# Tuning a nanobody against a bacterial mRNA interferase

The nanobody covers a helix near the C-terminal end of the target sequence, a bacterial mRNA interferase, along with a neighbouring loop and strand. This surface offers hydrophobic side chains, polar groups and exposed backbone.

Target sequence: MVVKYTPKQKDIVYVDFNPTKGHEQKGYRPAVVISTDTFNKFTKMVIVCPITSNTKEFPTHYLLKETKQVTGSVLCEHIRSIDYEDRKVKFVEKMTDNDFSYVMSLLEACLSE

Starting nanobody: EVQLVESGGGLVQAGGSLGLSCSASGLVSKFNPMGWYRQAPGKQREFVARILSSRRAEYADTVKGRFTISRDNAKNTVYLQMNSLKPEDTAVYYCSSETPQGRTYWGQGTLVTVSS

Folding the sequences together gives this model.
């Protein structure tokens, strides 16, 4: 039996966000995995931030600098939890430590004064 | 129309200490990394230190252990404490603020001279 992909922290993945509700990001979209490998394995969930090609300036949108395949900005304020077993999730590339540290810094700033 | 104003520069003896500050006016988000760069005469501007919105700091190897960067988001101010100064630290020090999109704002600079 082939073991399905289990998303790991810093992985950039494509996620099928359909069906969606309200103002959620729709469609098959890139996202970065924020949650730890342990969390992902135990819960069968991942916490992700979507990536958009719309790179207009906004304080919580981090413009990716070192990625090779995905371009655009990480939408840190659109952080969400998804069930990766129920949704199509496909690995693309791993985010560098440098890009990821900036993403985590923005997330922490959203949650702390 | 972001303005960054450095202060605290001056003449100091080798082995001494100096504290720099940089006040931001205009709209500077707490989400912006802030930092310090320096430029010695005839040389390119070089990275000194950066502090992220999470207050995580990064330093150039040449200053690690001697310089400390900090920030006060309520005052829109970033600080650089420089200890164990050497003549090669002589430069104009520039404050910077970088948006998460990579746009950088610069101050006018403050001169630090370290005499031997």
């Amino acid at each position: 039996m082939v073991v399905k992909y289990t998303p790991k922290q810093k992985d950039i993945v494509y996620v099928d966000f359909n069906p969606t509700k309200g103002h959620e990001q729709k469609g098959y979209r890139p996202a970065v995995v924020i949650s730890t490998d342990t969390f992902n394995k135990f819960t069968k969930m991942v916490i992700v931030c979507p990536i958009t090609s719309n790179t207009k300036e906004f304080p919580t949108h981090y413009l990716l600098k070192e990625t090779k395949q995905v371009t655009g900005s990480v939408l840190c304020e659109h952080i969400r939890s998804i069930d990766y077993e129920d949704r199509k999730v496909k690995f693309v590339e791993k985010m560098t430590d440098n890009d990821f540290s900036y993403v985590m810094s923005l997330l922490e700033a959203c949650l702390s004064e | 129309e972001v303005q960054l104003v450095e202060s605290g520069g001056g003449l100091v003896q080798a082995g001494g200490s100096l504290g720099l500050s940089c006040s931001a006016s205009g709209l500077v988000s707490k989400f912006n990394p802030m930092g310090w760069y320096r430029q010695a005469p005839g040389k390119q501007r070089e990275f000194v230190a950066r502090i992220l919105s999470s207050r995580r700091a990064e330093y150039a190897d040449t200053v690690k252990g001697r310089f400390t960067i900090s920030r006060d988001n309520a005052k829109n101010t970033v600080y650089l404490q420089m200890n164990s100064l050497k003549p090669e630290d002589t430069a104009v020090y520039y404050c910077s603020s970088e948006t998460p999109q990579g746009r950088t704002y610069w101050g006018q600079g403050t001169l630090v001279t370290v005499s031997s």

Every structure and every verdict on binding here comes from computation, not experiment. Residues are numbered sequentially along each chain, not by an antibody scheme. Each step alters the working design, the best nanobody so far, in its binding loops, CDR1 to CDR3.

## F31Y

Q: What does adding a hydroxyl to Phe31 in CDR1 do?

A: F31Y ranks about the same and is not kept. Either ring rests against target Pro59, Thr60, Leu106, Ala109 and Cys110, and the hydroxyl gains no partner.

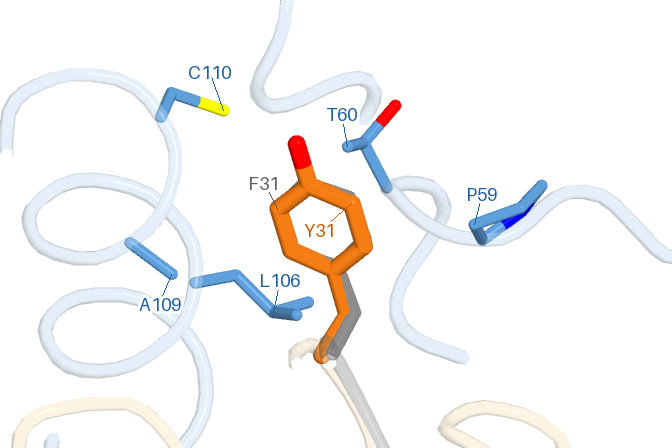
F31Y, with the old side chain gray, the new one orange, and target Pro59, Thr60, Leu106, Ala109 and Cys110 blue. Dashes in these pictures mark polar contacts in a single prediction; the text follows the consensus of the predictions, so the two can differ.

## P33L and S54T

Q: How does P33L in CDR1 fare with S54T in CDR2?

A: The pair is expected to help and enters the working design. Binder Leu33 preserves proline's packing against target Tyr102 and adds a backbone hydrogen bond to it. Binder Thr54 loses serine's hydrogen bonds to target Ser105 and only grazes Glu108. The binder also gives up Phe31's contact with target Cys110 and Ser53's backbone bond to target Ser105. The new bond may outweigh these losses, but neither change is tested alone.

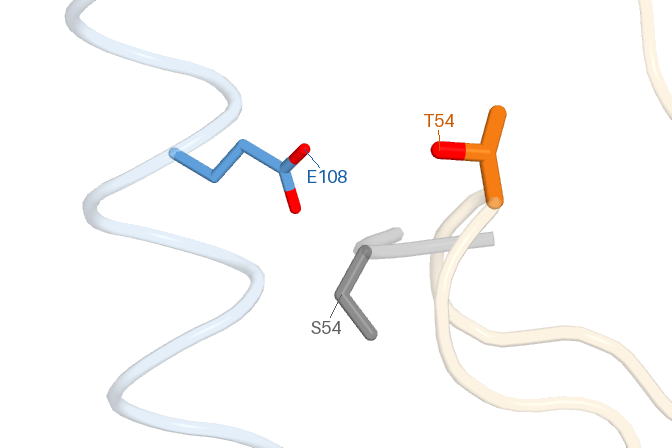
S54T beside target Glu108, with the old binder laid onto the new pose.

## P100W

Q: What happens when CDR3's Pro100 becomes tryptophan?

A: P100W ranks far worse and is dropped. The proline nestles against target Tyr62, Tyr102 and Leu106 while its backbone hydrogen-bonds to that of target Leu63. With tryptophan, no reliable binding arrangement emerges, suggesting that this spot suits a compact, rigid residue.

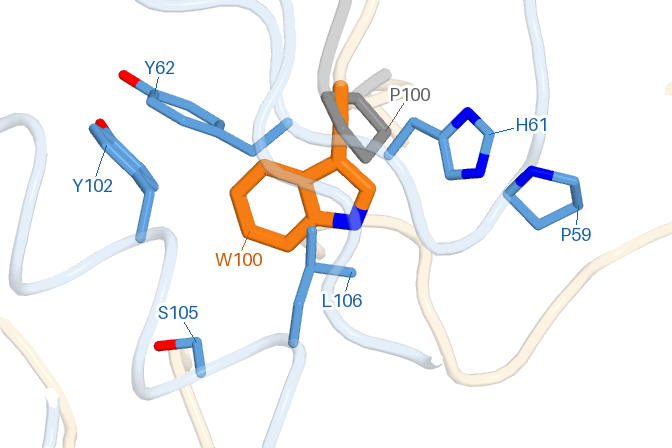
P100W among target residues including Tyr62, Tyr102 and Leu106.

## L52S

Q: What follows from shortening Leu52 in CDR2 to serine?

A: L52S is expected to enhance affinity and is kept. Leucine lies against target Ser101, Tyr102 and Ser105, whereas serine just brushes Ser105. Meanwhile, binder Arg50 gains hydrogen bonds to target Asn98 and Ser101, and binder Arg56 loses its bond to Ser101. The smaller residue may give Arg50 room to reach the helix.

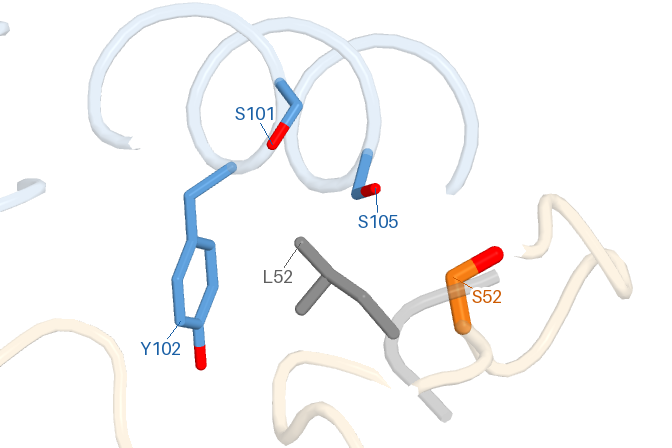
L52S with target Ser101, Tyr102 and Ser105.

## T99S and P100D

Q: What about the adjacent CDR3 changes T99S and P100D?

A: The predicted effect is strongly negative, so neither stays. Binder Thr99 only skims target Tyr102, while binder Pro100 fills a hydrophobic site. The variant cannot be placed with confidence, plausibly because aspartate brings a charge into that site, though T99S may contribute.

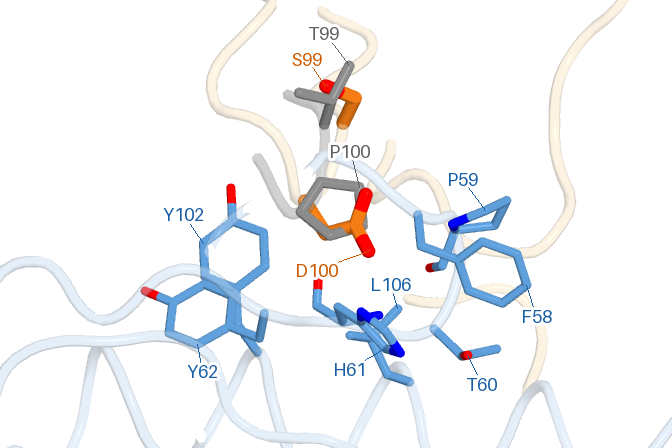
P100D and T99S near target Tyr62, Tyr102 and Leu106.

## L33Y, R50L, S52L and P100E

Q: How do L33Y, R50L, S52L and P100E, spanning all three loops, perform?

A: They are expected to hurt greatly and are discarded. No dependable complex is predicted. The set disturbs the binder's packing on target Tyr102, removes the arginine that bonds to target Asn98 and again charges binder position 100. Blame cannot be apportioned.

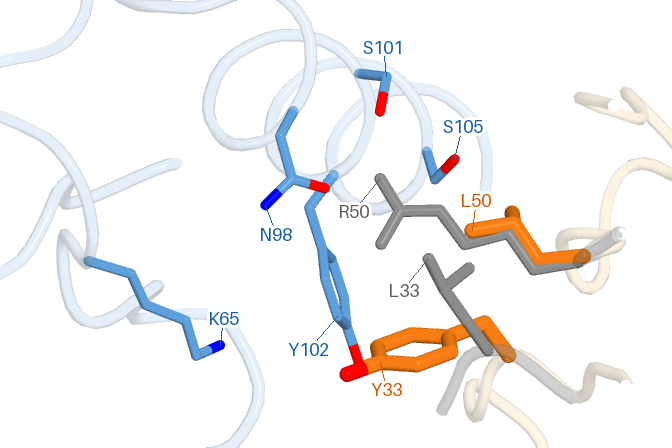
L33Y and R50L near target Asn98, Ser101 and Tyr102, with the variant laid onto the earlier design's pose.

## S52G and R56Q

Q: What do S52G and R56Q do in CDR2?

A: The variant is far inferior by the score and is set aside. Its placement is uncertain. Binder Arg56 forms a salt bridge with target Glu108 that neutral glutamine cannot reproduce, and glycine may loosen the loop.

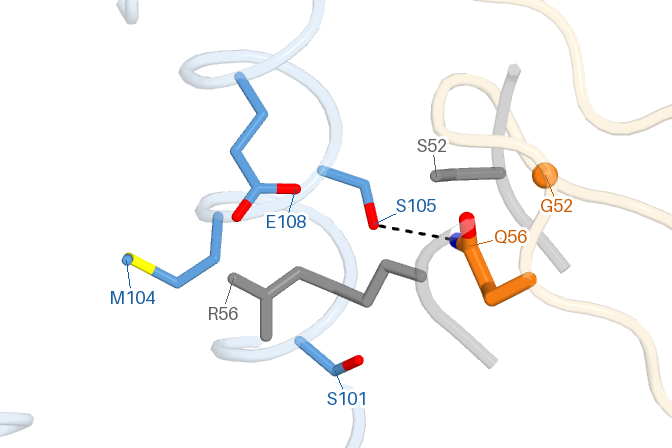
R56Q and S52G with target Ser101, Met104, Ser105 and Glu108.

## K30L and R50E

Q: What comes of K30L in CDR1 plus R50E in CDR2?

A: They are expected to reduce affinity sharply, and the working design stands. Binder Lys30 hydrogen-bonds to the backbone of target Ala109 and Ser112, as binder Arg50 does to target Asn98. Neither new side chain can donate such bonds, which may explain why no convincing complex appears.

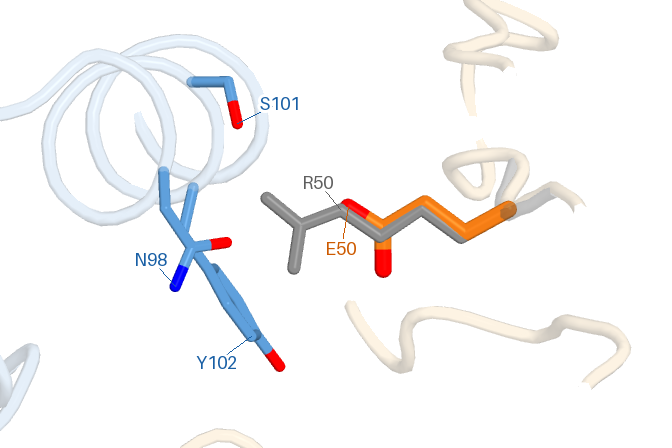
R50E near target Asn98, Ser101 and Tyr102, with the variant laid onto the earlier design's pose.

## F31G

Q: What if Phe31 in CDR1 becomes glycine?

A: F31G ranks much worse and is rejected. The ring spans target Pro59 and Thr60 in the loop and Leu106 and Ala109 in the helix. Glycine yields no trustworthy arrangement, probably because it leaves this patch uncovered.

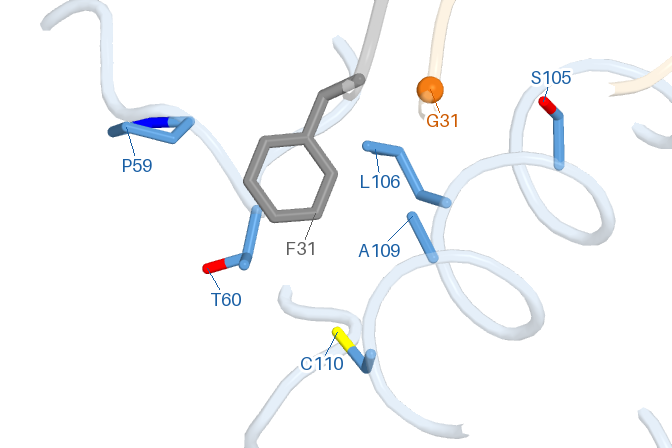
F31G facing target residues including Pro59, Thr60, Leu106 and Ala109.

## F31Y

Q: How does F31Y fare in CDR1 of the present working design?

A: Its predicted effect is strongly negative, so phenylalanine stays. Tyrosine retains the packing and a backbone hydrogen bond to target Tyr102. Elsewhere, binder Glu58 loses its bond to target Ser101, and binder Glu98 loses its salt bridge with target Lys65 and its packing against Tyr102. The local contacts do not explain these distant losses.

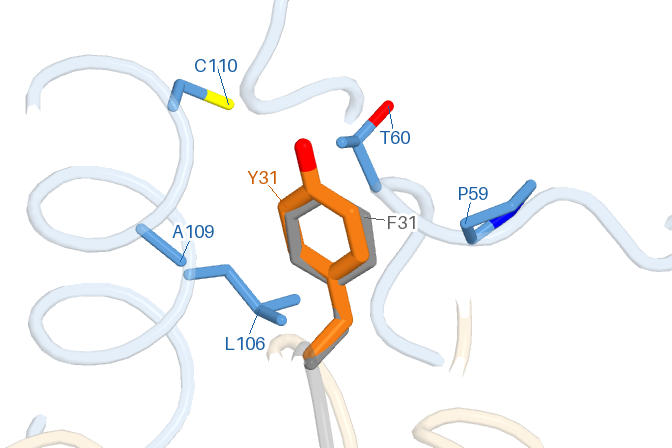
F31Y against target Pro59, Thr60, Leu106, Ala109 and Cys110.

## E58D

Q: Does shortening CDR2's Glu58 to aspartate matter?

A: E58D ranks better and joins the working design. Both acids hydrogen-bond to target Ser101, while binder Arg50 loses its bond to that serine. The contacts offer no clear reason for the gain.

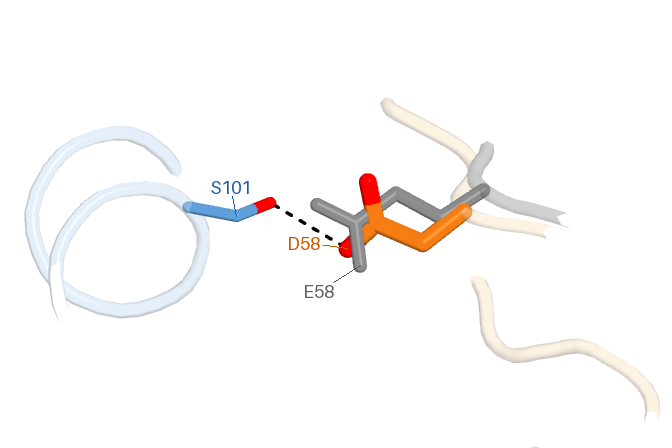
E58D beside target Ser101.

## L33S, S52M, E98D and T99S

Q: What results from L33S in CDR1, S52M in CDR2, and E98D and T99S in CDR3?

A: The set is expected to hurt badly and is not adopted. Binder Leu33, Glu98 and, marginally, Thr99 touch target Tyr102, and Glu98 pairs with target Lys65. Shortening all three may erode these contacts, and methionine may crowd the helix, but the modelled complex is too uncertain to tell.

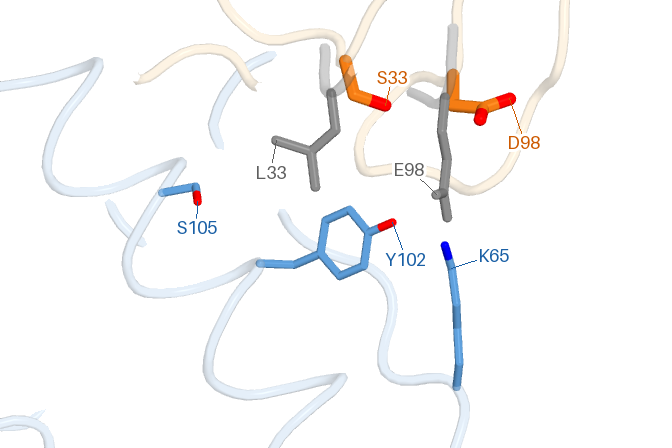
E98D and L33S with target Lys65, Tyr102 and Ser105.

## R50F and R56Q

Q: What if R50F and R56Q replace two CDR2 arginines?

A: The result ranks far worse, so both arginines remain. Binder Arg50 bonds to target Asn98, and binder Arg56 lies along target Met104 and Ser105 while pairing with Glu108. Losing those polar links may be why the variant finds no clear position.

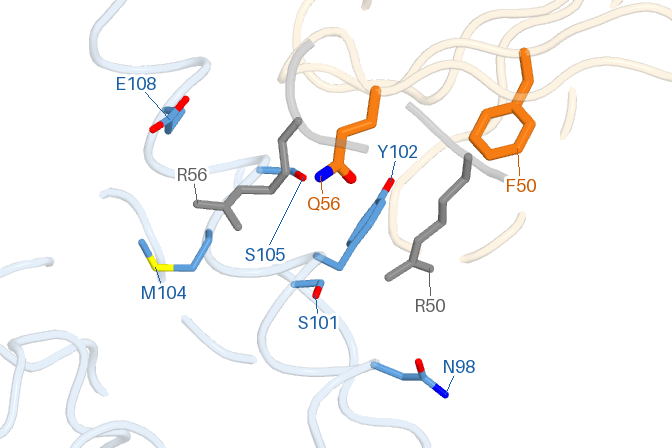
R56Q and R50F near target Asn98, Met104, Ser105 and Glu108.

## T54H

Q: How does histidine compare with Thr54 in CDR2?

A: T54H is about level by the score and is not kept. Threonine hydrogen-bonds to target Glu108. Histidine trades that bond for ones to the backbone of target Ser112 and Glu113, and touches Glu108, Ala109 and Ser112. A wider footprint need not rank better.

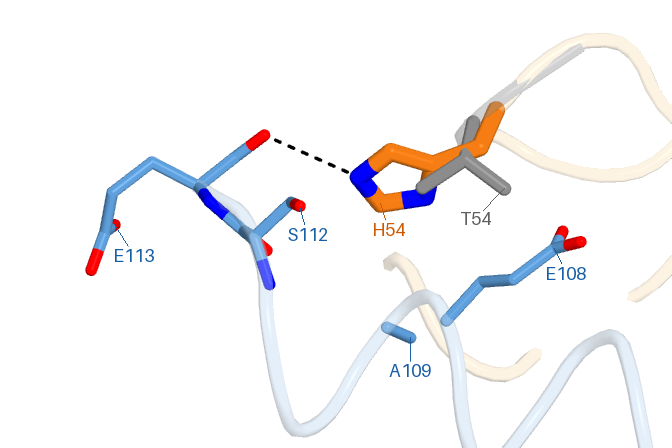
T54H with target Glu108, Ala109, Ser112 and Glu113.

## K30R, R50E, S52E and R56T

Q: What does K30R in CDR1 do alongside R50E, S52E and R56T in CDR2?

A: A large drop in affinity is predicted, and none is retained. The binder has no well-defined placement. It loses the arginines that reach target Asn98 and Glu108, and the added acids may be repelled by Glu108.

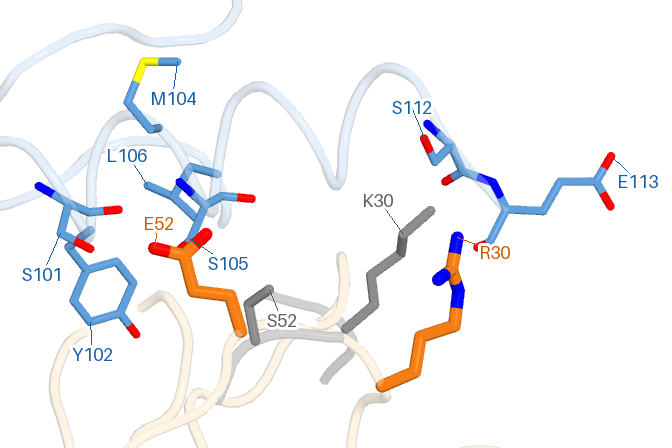
K30R and S52E near target Ser105, Ser112 and Glu113, with the variant laid onto the earlier design's pose.

## F31Y

Q: What does F31Y in CDR1 do now that the binder carries Asp58?

A: It is far inferior by the score, leaving the working design unchanged. Phenylalanine covers its usual patch, but the tyrosine variant cannot be positioned reliably. The contacts do not show why.

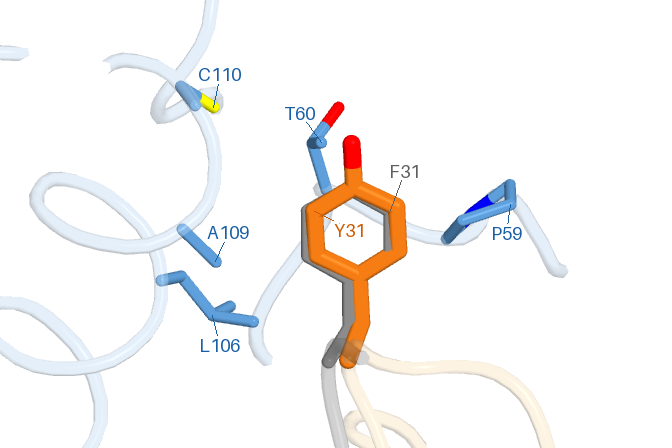
F31Y alongside target Pro59, Thr60, Leu106, Ala109 and Cys110.

## F31Y, S53I, T54H and T104I

Q: What about F31Y in CDR1 with S53I and T54H in CDR2 and T104I in CDR3?

A: The combination is expected to help and becomes the working design. Binder Tyr31 keeps phenylalanine's contacts. Binder His54 gives up threonine's bond to target Glu108, but rests on Glu108, Ala109 and Ser112 and bonds to the Glu113 backbone. Binder Ile53 loses serine's faint touch on target Ala109, and binder position 104 has no lasting contact before or after. Neither F31Y nor T54H helps alone, so the gain may reflect cooperation or an indirect effect of the isoleucines.

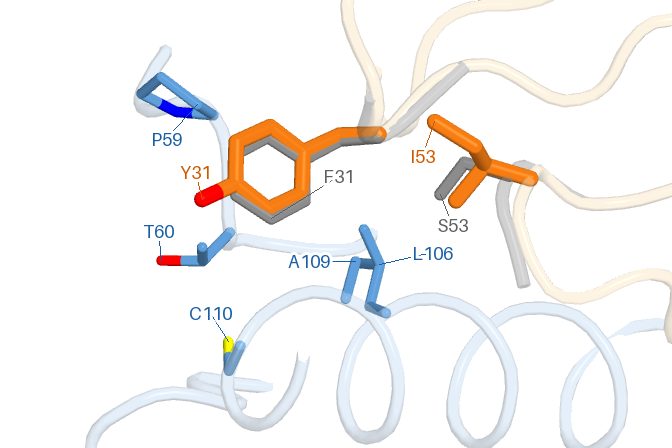
F31Y and S53I with target Pro59, Thr60, Leu106, Ala109 and Cys110.

## The resulting design

The last step gives the best design overall, carrying F31Y, P33L, L52S, S53I, S54H, E58D and T104I. It ranks far better than the start, and its interface is predicted with confidence.

Final nanobody: EVQLVESGGGLVQAGGSLGLSCSASGLVSKYNLMGWYRQAPGKQREFVARISIHRRADYADTVKGRFTISRDNAKNTVYLQMNSLKPEDTAVYYCSSETPQGRIYWGQGTLVTVSS

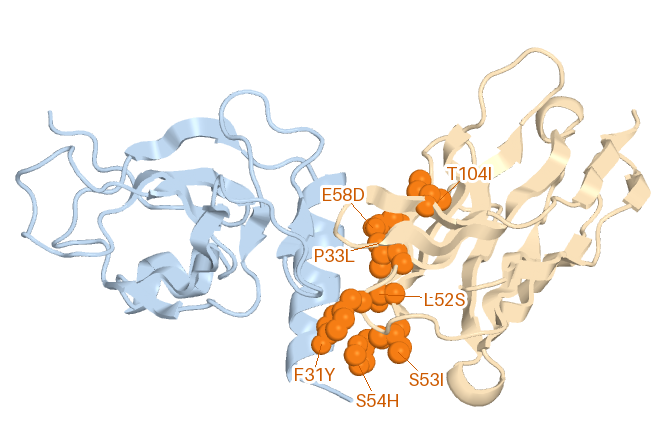
The final complex, with the target pale blue, the binder pale orange and side chains that differ from the start as orange spheres.

## What this target wants

The predictions favor a hydrophobic centre: an aromatic ring at binder position 31 across target Pro59, Thr60, Leu106 and Ala109, binder Leu33 against target Tyr102, and binder Pro100 packed beside it while bonding to the target's Leu63 backbone.

Around this centre they favor polar pairs, given binder first: Lys30 with the Ala109 and Ser112 backbone, Arg50 with Asn98, Arg56 with Glu108, Asp58 with Ser101, Glu98 with Lys65, and Gln101 with the Phe58 and His61 backbone. In the binder, serine is preferred to leucine at 52, and threonine or histidine suits 54.

They disfavor removing the binder's ring at 31 or putting tryptophan at 100. Acids at 100 and replacements of Arg50 or Arg56 also fare poorly, though only combinations test them. Tyrosine at 31 depends on context, so it should be judged together with the changes that accompany it.